A binder for this site on a HEAT repeat domain-containing protein had to solve a mixed chemical problem. Exposed aromatic rings and aliphatic side chains lay among charged and polar groups, so covering the greasy surface also meant finding partners for groups that would otherwise be satisfied by water.

Target sequence: MPTKDKPRDPVDQMLKSKNILERMDAVDILQRRGDKEKILELIYSESWHLRQKAQEALISFGESIIEMVRPLLNEKFWYVRSAAINILGELGDTESFSKIKTFLKEKNETVRNSAALTLIKLLKKDDKLKEQLDKDERILIENILKNLKEFELLEVLRTE

Starting design, a 64-residue minibinder: MELSRAERIRALVERYERTRDARARLAILEELYAIPGPDDEKTPEEEQAIASLEGQLIEARRRQ

Modelled complex:
């Protein structure tokens, strides 16, 4: 006799597994299905590895994910803000340039580093964005890049 | 006598390093995730330490 219960999505149980490899396999399934919303939820995971895998999966969706990611820039968790900055940088979201500049003064070092690296990516896409940087912001980015030993990226800030 | 947040994290990391049983290591990792307070209170250094231990568990399970 067939049950009348709606079938559970097996992915939901995989995401709750105590086996981290099974949770990571769930992300692969979600990515293949295009389940943007469930993957976005994983940006809030306490697991660094799940957050990284979710971030990579979101980037793979291309520009279609940008509008869903932009609100994460306002989240209270620094690692969620950092992930959002990185995703938007990889996707070339130049509309977020002004907001991402504000993270150059963040208390959290990882957020500051993500902001500087992402602003460089956006400047490579649209050189006119240099006009939006004031002198203090240029110095902040330069100092972060030097601390990260990203000396080649300093060329992006050079005025012509 | 109550340990500070940082002392609790350090003690759990040390216990993890002394523990060989994979199930026991998973339980310690779960305790590290559950330390009270908003997640924004974990520093990048604490986050990296926890991520390193998580990575060790992932590698061990892949060899099974």
């Amino acid at each position: 006799m067939p049950t009348k219960d709606k079938p559970r999505d097996p992915v939901d149980q995989m995401l709750k597994s105590k086996n981290i490899l099974e949770r990571m396999d769930a992300v692969d399934i979600l990515q293949r299905r295009g389940d943007k919303e469930k993957i976005l939820e994983l940006i809030y995971s306490e697991s660094w590895h799940l957050r990284q895998k979710a971030q990579e999966a979101l980037i793979s969706f291309g520009e279609s994910i940008i509008e869903m990611v932009r609100p994460l820039l306002n989240e209270k968790f620094w690692y969620v803000r950092s992930a959002a900055i990185n995703i938007l940088g990889e996707l070339g979201d130049t509309e977020s340039f002004s907001k991402i500049k504000t993270f150059l003064k963040e208390k959290n070092e990882t957020v500051r580093n993500s902001a500087a690296l992402t602003l460089i990516k956006l400047l490579k896409k649209d050189d006119k964005l240099k006009e939006q940087l004031d002198k203090d912001e240029r110095i902040l980015i330069e100092n972060i890049l030097k601390n990260l030993k990203e000396f080649e990226l300093l060329e992006v800030l050079r005025t012509e | 006598m109550e340990l500070s947040r940082a002392e609790r994290i350090r003690a759990l990391v040390e216990r993890y390093e002394r523990t060989r049983d994979a199930r026991a290591r998973l339980a310690i990792l779960e305790e590290l995730y559950a330390i009270p307070g908003p997640d924004d209170e974990k520093t990048p250094e604490e986050e990296q330490a926890i991520a390193s231990l998580e990575g060790q568990l992932i590698e061990a399970r892949r060899r099974q």

All structures and binding outcomes here were predicted by computer, and none was measured.

In the starting model, binder helix 3 supplied most of the interface. Its E47 formed a salt bridge with target R51, its A51 rested on target W48, and its E54 hydrogen-bonded to target S47 and H49. Farther along, binder I58 and R61 covered target L21. Binder Y33, on helix 2, lay against target E46 and S47, and the backbone of binder K42, in the loop before helix 3, hydrogen-bonded to target W78.

## Design 1: T43F

The loop change T43F in the binder weakened predicted binding to the target. The threonine had only grazed target W78, and with phenylalanine the binder could not be placed reliably. The ring may have disturbed the loop, but so faint a contact did not explain the loss.

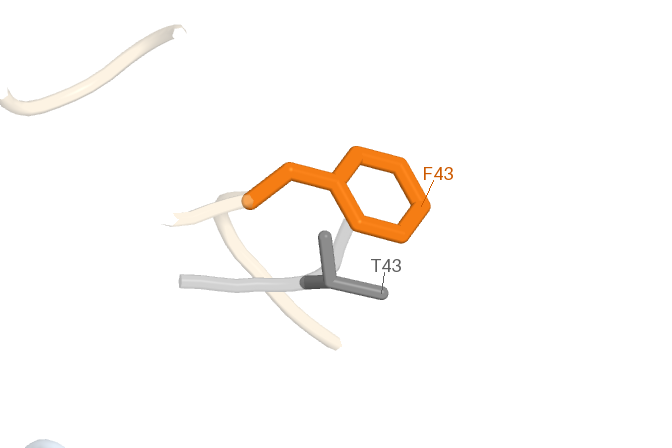
Binder change T43F, with the old side chain in gray and the new in orange; target residues, blue in the close-ups, were too distant to draw here. Dashes in these pictures mark polar contacts in a single prediction; a bond that most other predictions lack is treated as absent in the text.

## Design 2: E47R, E54V, R62K

Carrying E47R, E54V and R62K on helix 3, the binder was predicted to attach less firmly, and no dependable complex emerged. E47R put a positive charge where target R51 had found an acidic partner, while valine at 54 could not hydrogen-bond through its side chain to target S47 and H49. Either seemed a likelier cause than the conservative R62K, at a position that had only brushed target M24.

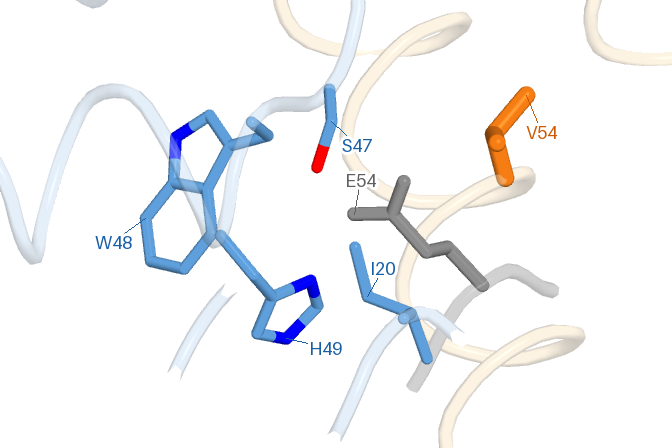
E54V, laid onto the earlier design's pose, with target I20, S47, W48 and H49.

## Design 3: D40V, A51L

Against the working design, still the starting sequence, the D40V and A51L variant was computed to bind more weakly. Its position on the target was uncertain. Binder D40, in the loop, had scarcely reached target F77, whereas A51 sat directly against target W48. Leucine may have been too large for that space, although the two changes were not separated.

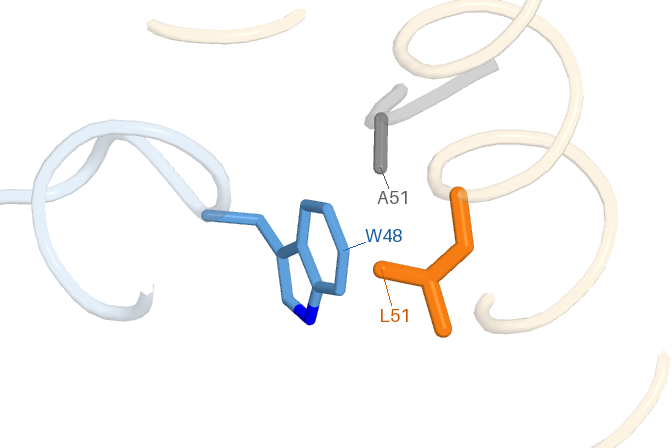
A51L beside target W48.

## Design 4: E54R, I58T

Binding was modelled for E54R with I58T, which hurt it and left no trustworthy pose. Arginine replaced the carboxylate facing target S47 and H49 with a longer, positive hydrogen-bond donor. Threonine offered less nonpolar surface where isoleucine had lain against target L21 and H49. Both could have loosened this stretch of helix 3.

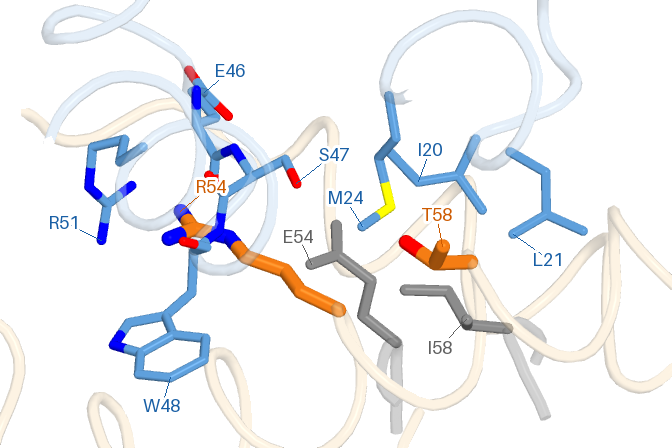
E54R and I58T, overlaid on the earlier pose, with target residues including I20, L21, S47 and W48.

## Design 5: D39F, E54Q

The binder was modified through D39F and E54Q, and its predicted affinity fell. Binder D39, in the loop, had no lasting contact to lose. Glutamine kept the reach of E54 but gave up its charge, which may have weakened the hydrogen bonds to target S47 and H49. Without a reliable structure, an effect of the new phenylalanine could not be excluded.

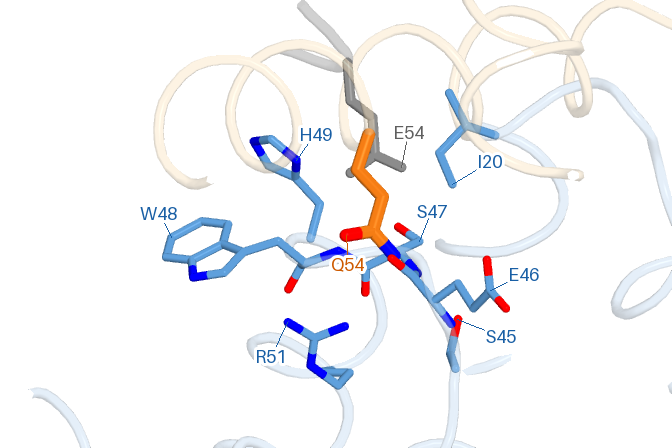
E54Q, placed on the earlier pose, among target residues including S47, W48 and H49.

## Design 6: D39L, E54D, I58V

Together, D39L, E54D and I58V in the binder weakened predicted binding, and the pose was unresolved. Aspartate kept the charge at 54 but shortened the reach toward target S47 and H49, while valine trimmed the side chain that had met target L21. This suggested that length mattered along helix 3, though the loop change might also have contributed. The starting sequence remained the working design.

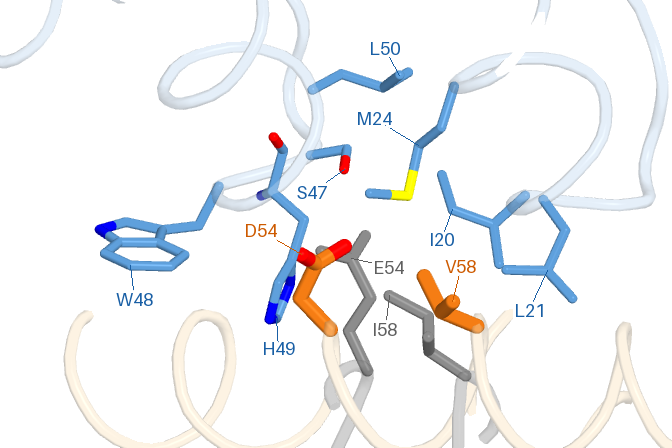
E54D and I58V, laid onto the earlier pose, with target residues including I20, L21, S47 and H49.

## Design 7: E14R, L26E

Carrying E14R and L26E, the binder was predicted to attach more firmly. On helix 2, L26 had made no steady contact, but the new glutamate lay against target K18. An acid near a lysine was a plausible gain, although no salt bridge was seen. Binder position 14, on helix 1, stayed out of contact, so any contribution from it would have been indirect. Both changes entered the working design.

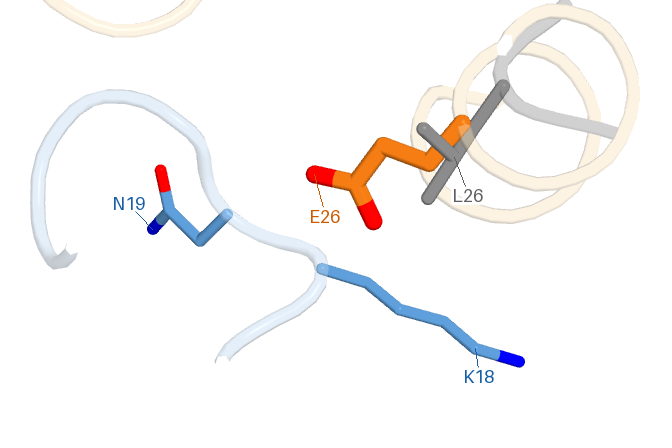
L26E with target K18 and N19.

## Design 8: E41P

Compared with the working design, the E41P variant bound more tightly in the prediction. The loop glutamate had rested on target F77 and W78 and hydrogen-bonded to the W78 backbone. Proline gave up that bond but kept both aromatic contacts. Its ring suits aromatic faces and restricts the backbone, which may have outweighed both the lost bond and a close approach of like charges between binder E45 and target E109. E41P was carried forward.

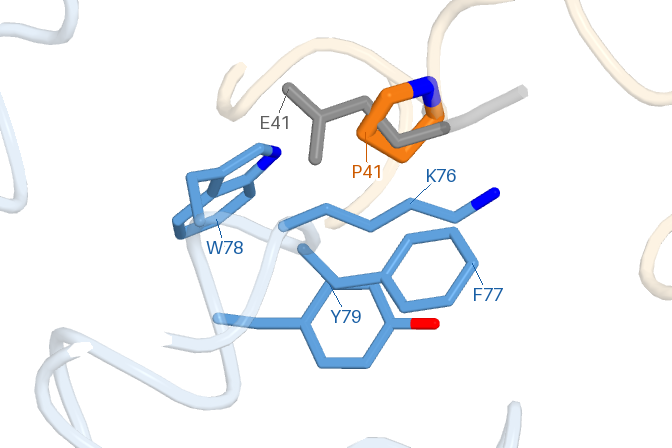
E41P with target K76, F77, W78 and Y79.

## Design 9: K42L, E54Y, R61T

Binding was computed for K42L, E54Y and R61T, which hurt it badly. In the working design, binder K42 had formed a salt bridge with target E46, and binder R61 had touched target N19 and L21. The variant had no credible pose to compare. A bulky tyrosine in place of the carboxylate at target S47 and H49 was a reasonable suspect, since each earlier design altering E54 had also lost ground.

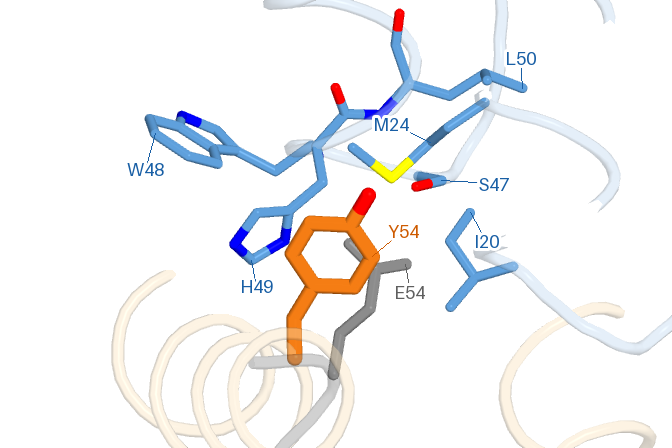
E54Y, overlaid on the earlier pose, with target residues including I20, S47, W48 and H49.

## Design 10: A27D, K42L

With the binder modified through A27D and K42L, its predicted affinity fell sharply. On helix 2, D27 gained a salt bridge with target K18 where alanine had made no steady contact. Binder L42 lost the lysine's salt bridge with target E46 but kept the backbone hydrogen bond to target W78. This exchange of ion pairs did not account for so large a drop, and blame could not be assigned to either change.

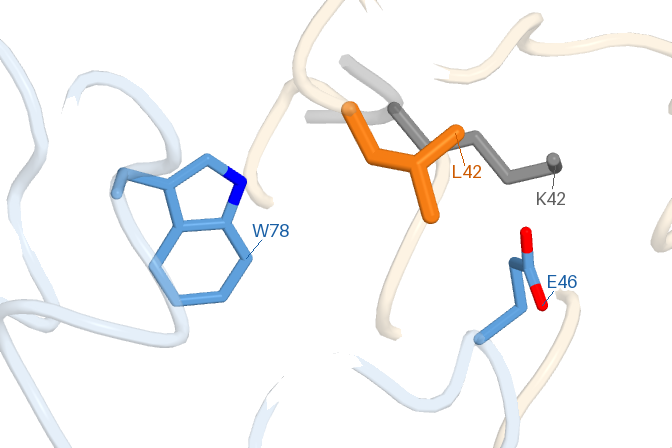
K42L with target E46 and W78.

## Design 11: P41V, P44V

The proline replacements P41V and P44V in the binder weakened predicted binding. V41 still met target F77 and W78, while V44, at the start of helix 3, kept target W78 but lost target T110. Binder E54 gained a hydrogen bond to the backbone of target W48, without rescuing the design. The lost contact or a more flexible loop could have been responsible.

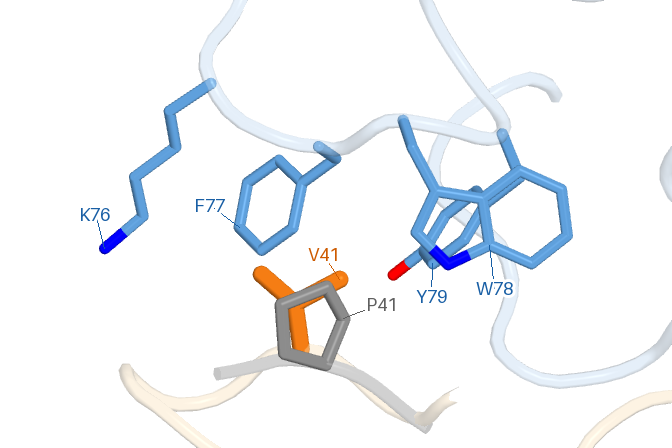
P41V with target K76, F77, W78 and Y79.

## Design 12: E26D, A51L, R61L

Carrying E26D, A51L and R61L, the binder was expected to attach far less firmly, and it could not be positioned with confidence. The changes shortened the acid beside target K18, enlarged the residue against target W48 and removed the arginine near target N19 and L21. A51L had now appeared in two losing designs, consistent with crowding at the tryptophan but short of proof.

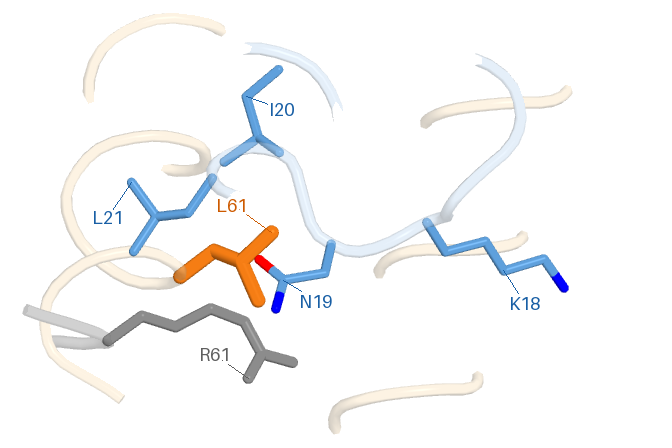
R61L, placed on the earlier pose, with target K18, N19, I20 and L21.

## Design 13: K42L, E47D, R61L

Set against the working design, the K42L, E47D and R61L variant was predicted to bind far more tightly. Binder L42 traded the salt bridge for packing against target E46 and Y79, keeping its backbone bond to target W78. Binder D47 retained the salt bridge with target R51 and the contact with W78, but avoided the longer glutamate's close approach to target E46. Binder L61 let go of target N19 and gave target L21 a nonpolar partner.

Elsewhere, binder E30 reached target K18, and binder E45 no longer sat close to target E109. K42L and R61L had each appeared in a much weaker design, so context evidently mattered. Perhaps the lysine became dispensable once the acid at 47 had drawn back from target E46, but no single change could be credited. All three joined the working design.

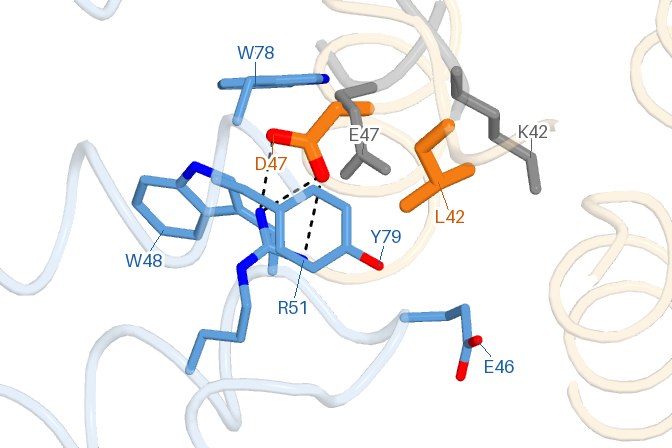
E47D and K42L with target E46, W48, R51, W78 and Y79.

## Design 14: P44I

Binding was modelled for P44I, which neither helped nor hurt appreciably. Isoleucine kept the proline's contact with target W78 and added one with target N108. The start of helix 3 therefore seemed to accept another nonpolar residue, although the added contact brought no clear benefit. The working design kept P44.

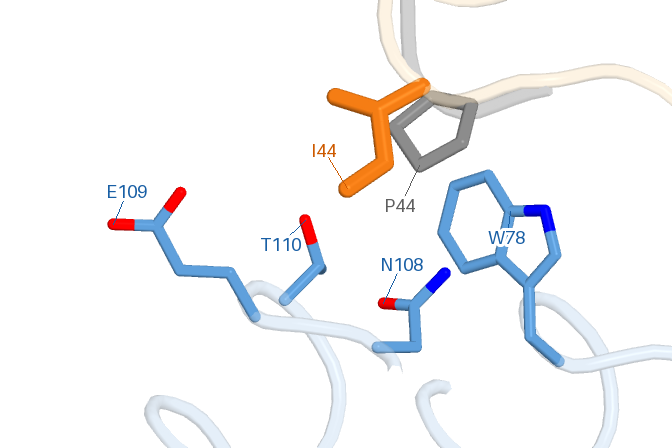
P44I with target W78, N108, E109 and T110.

## Design 15: D47L

The binder was altered through D47L alone, and its predicted affinity dropped steeply, with no reliable pose remaining. Aspartate had paired with target R51 while lying against target W78. Leucine could in principle have suited the tryptophan, but it offered the arginine no partner, which pointed to the salt bridge as an anchor of the interface.

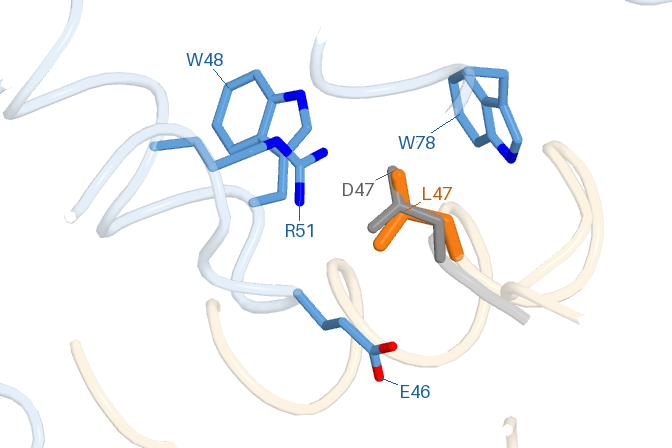
D47L with target E46, W48, R51 and W78.

## Design 16: D40K

The charge reversal D40K in the binder left predicted binding about as it was. Neither side chain held a contact with the target, so charge at this loop position appeared to matter little. The working design kept D40.

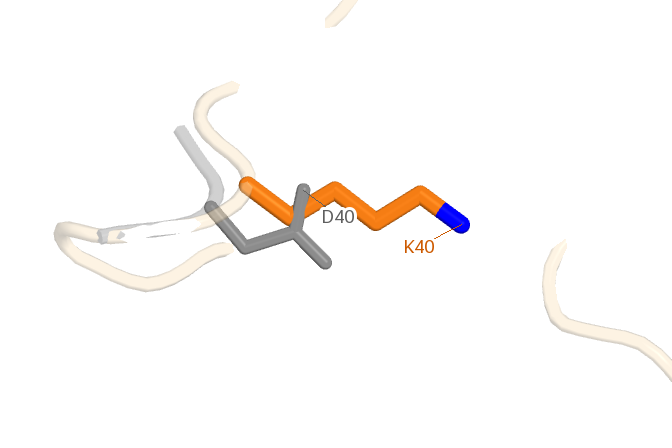
D40K, with no target residue near enough to draw.

## Design 17: E30Q, P41S, P44H

Carrying E30Q, P41S and P44H, the binder was predicted to attach much less firmly. Binder E30 had rested on target K18, whereas glutamine only skimmed K18 and R23. Binder S41 kept target F77 and hydrogen-bonded to target Y79, while H44 exchanged contact with target W78 for a hydrogen bond to target T110. Target I20 now met binder L57 instead of E54. The new hydrogen bonds may have been poor compensation for losing a charge, aromatic packing and two rigid prolines. These changes were dropped.

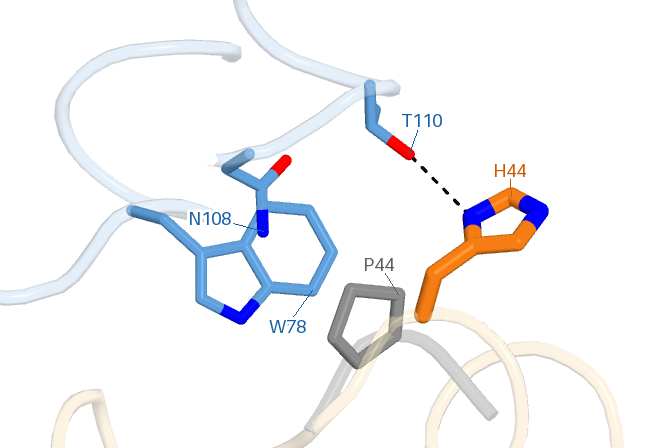
P44H with target W78, N108 and T110.

## The final design

Design 13 was the best overall, with predicted binding far stronger than at the start. It carried E14R, L26E, E41P, K42L, E47D and R61L.

Final sequence: MELSRAERIRALVRRYERTRDARAREAILEELYAIPGPDDPLTPEEDQAIASLEGQLIEALRRQ

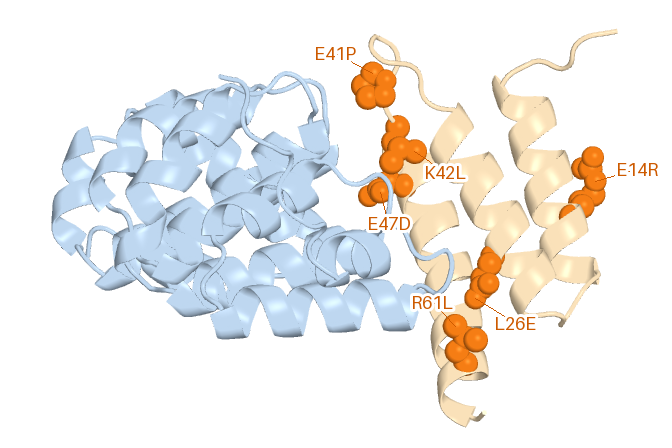
The final complex, with the target pale blue, the binder pale orange and side chains that differ from the start as orange spheres.

## What the target wanted

The predictions favored acids at binder positions 47 and 54: aspartate to pair with target R51, and glutamate to hydrogen-bond with target S47 and H49. Leucine at 47 was very costly on its own, and every design replacing E54 lost ground, though always alongside other changes. Around these acids, the best design had a small A51 against target W48 and aliphatic I58 and L61 over target L21.

In and just after the binder loop, the models favored proline at 41 against target F77 and a nonpolar residue at 44 against target W78. Position 42 supplied a backbone hydrogen bond to that tryptophan, and leucine there was favored only in the company of D47 and L61. Glutamates at binder 26 and 30 suited target K18.

The predictions argued against removing either central acid and, less directly, against adding bulk at 51 or trading the packing at 41 and 44 for polar side chains. A new salt bridge or hydrogen bond was no guarantee of better predicted binding.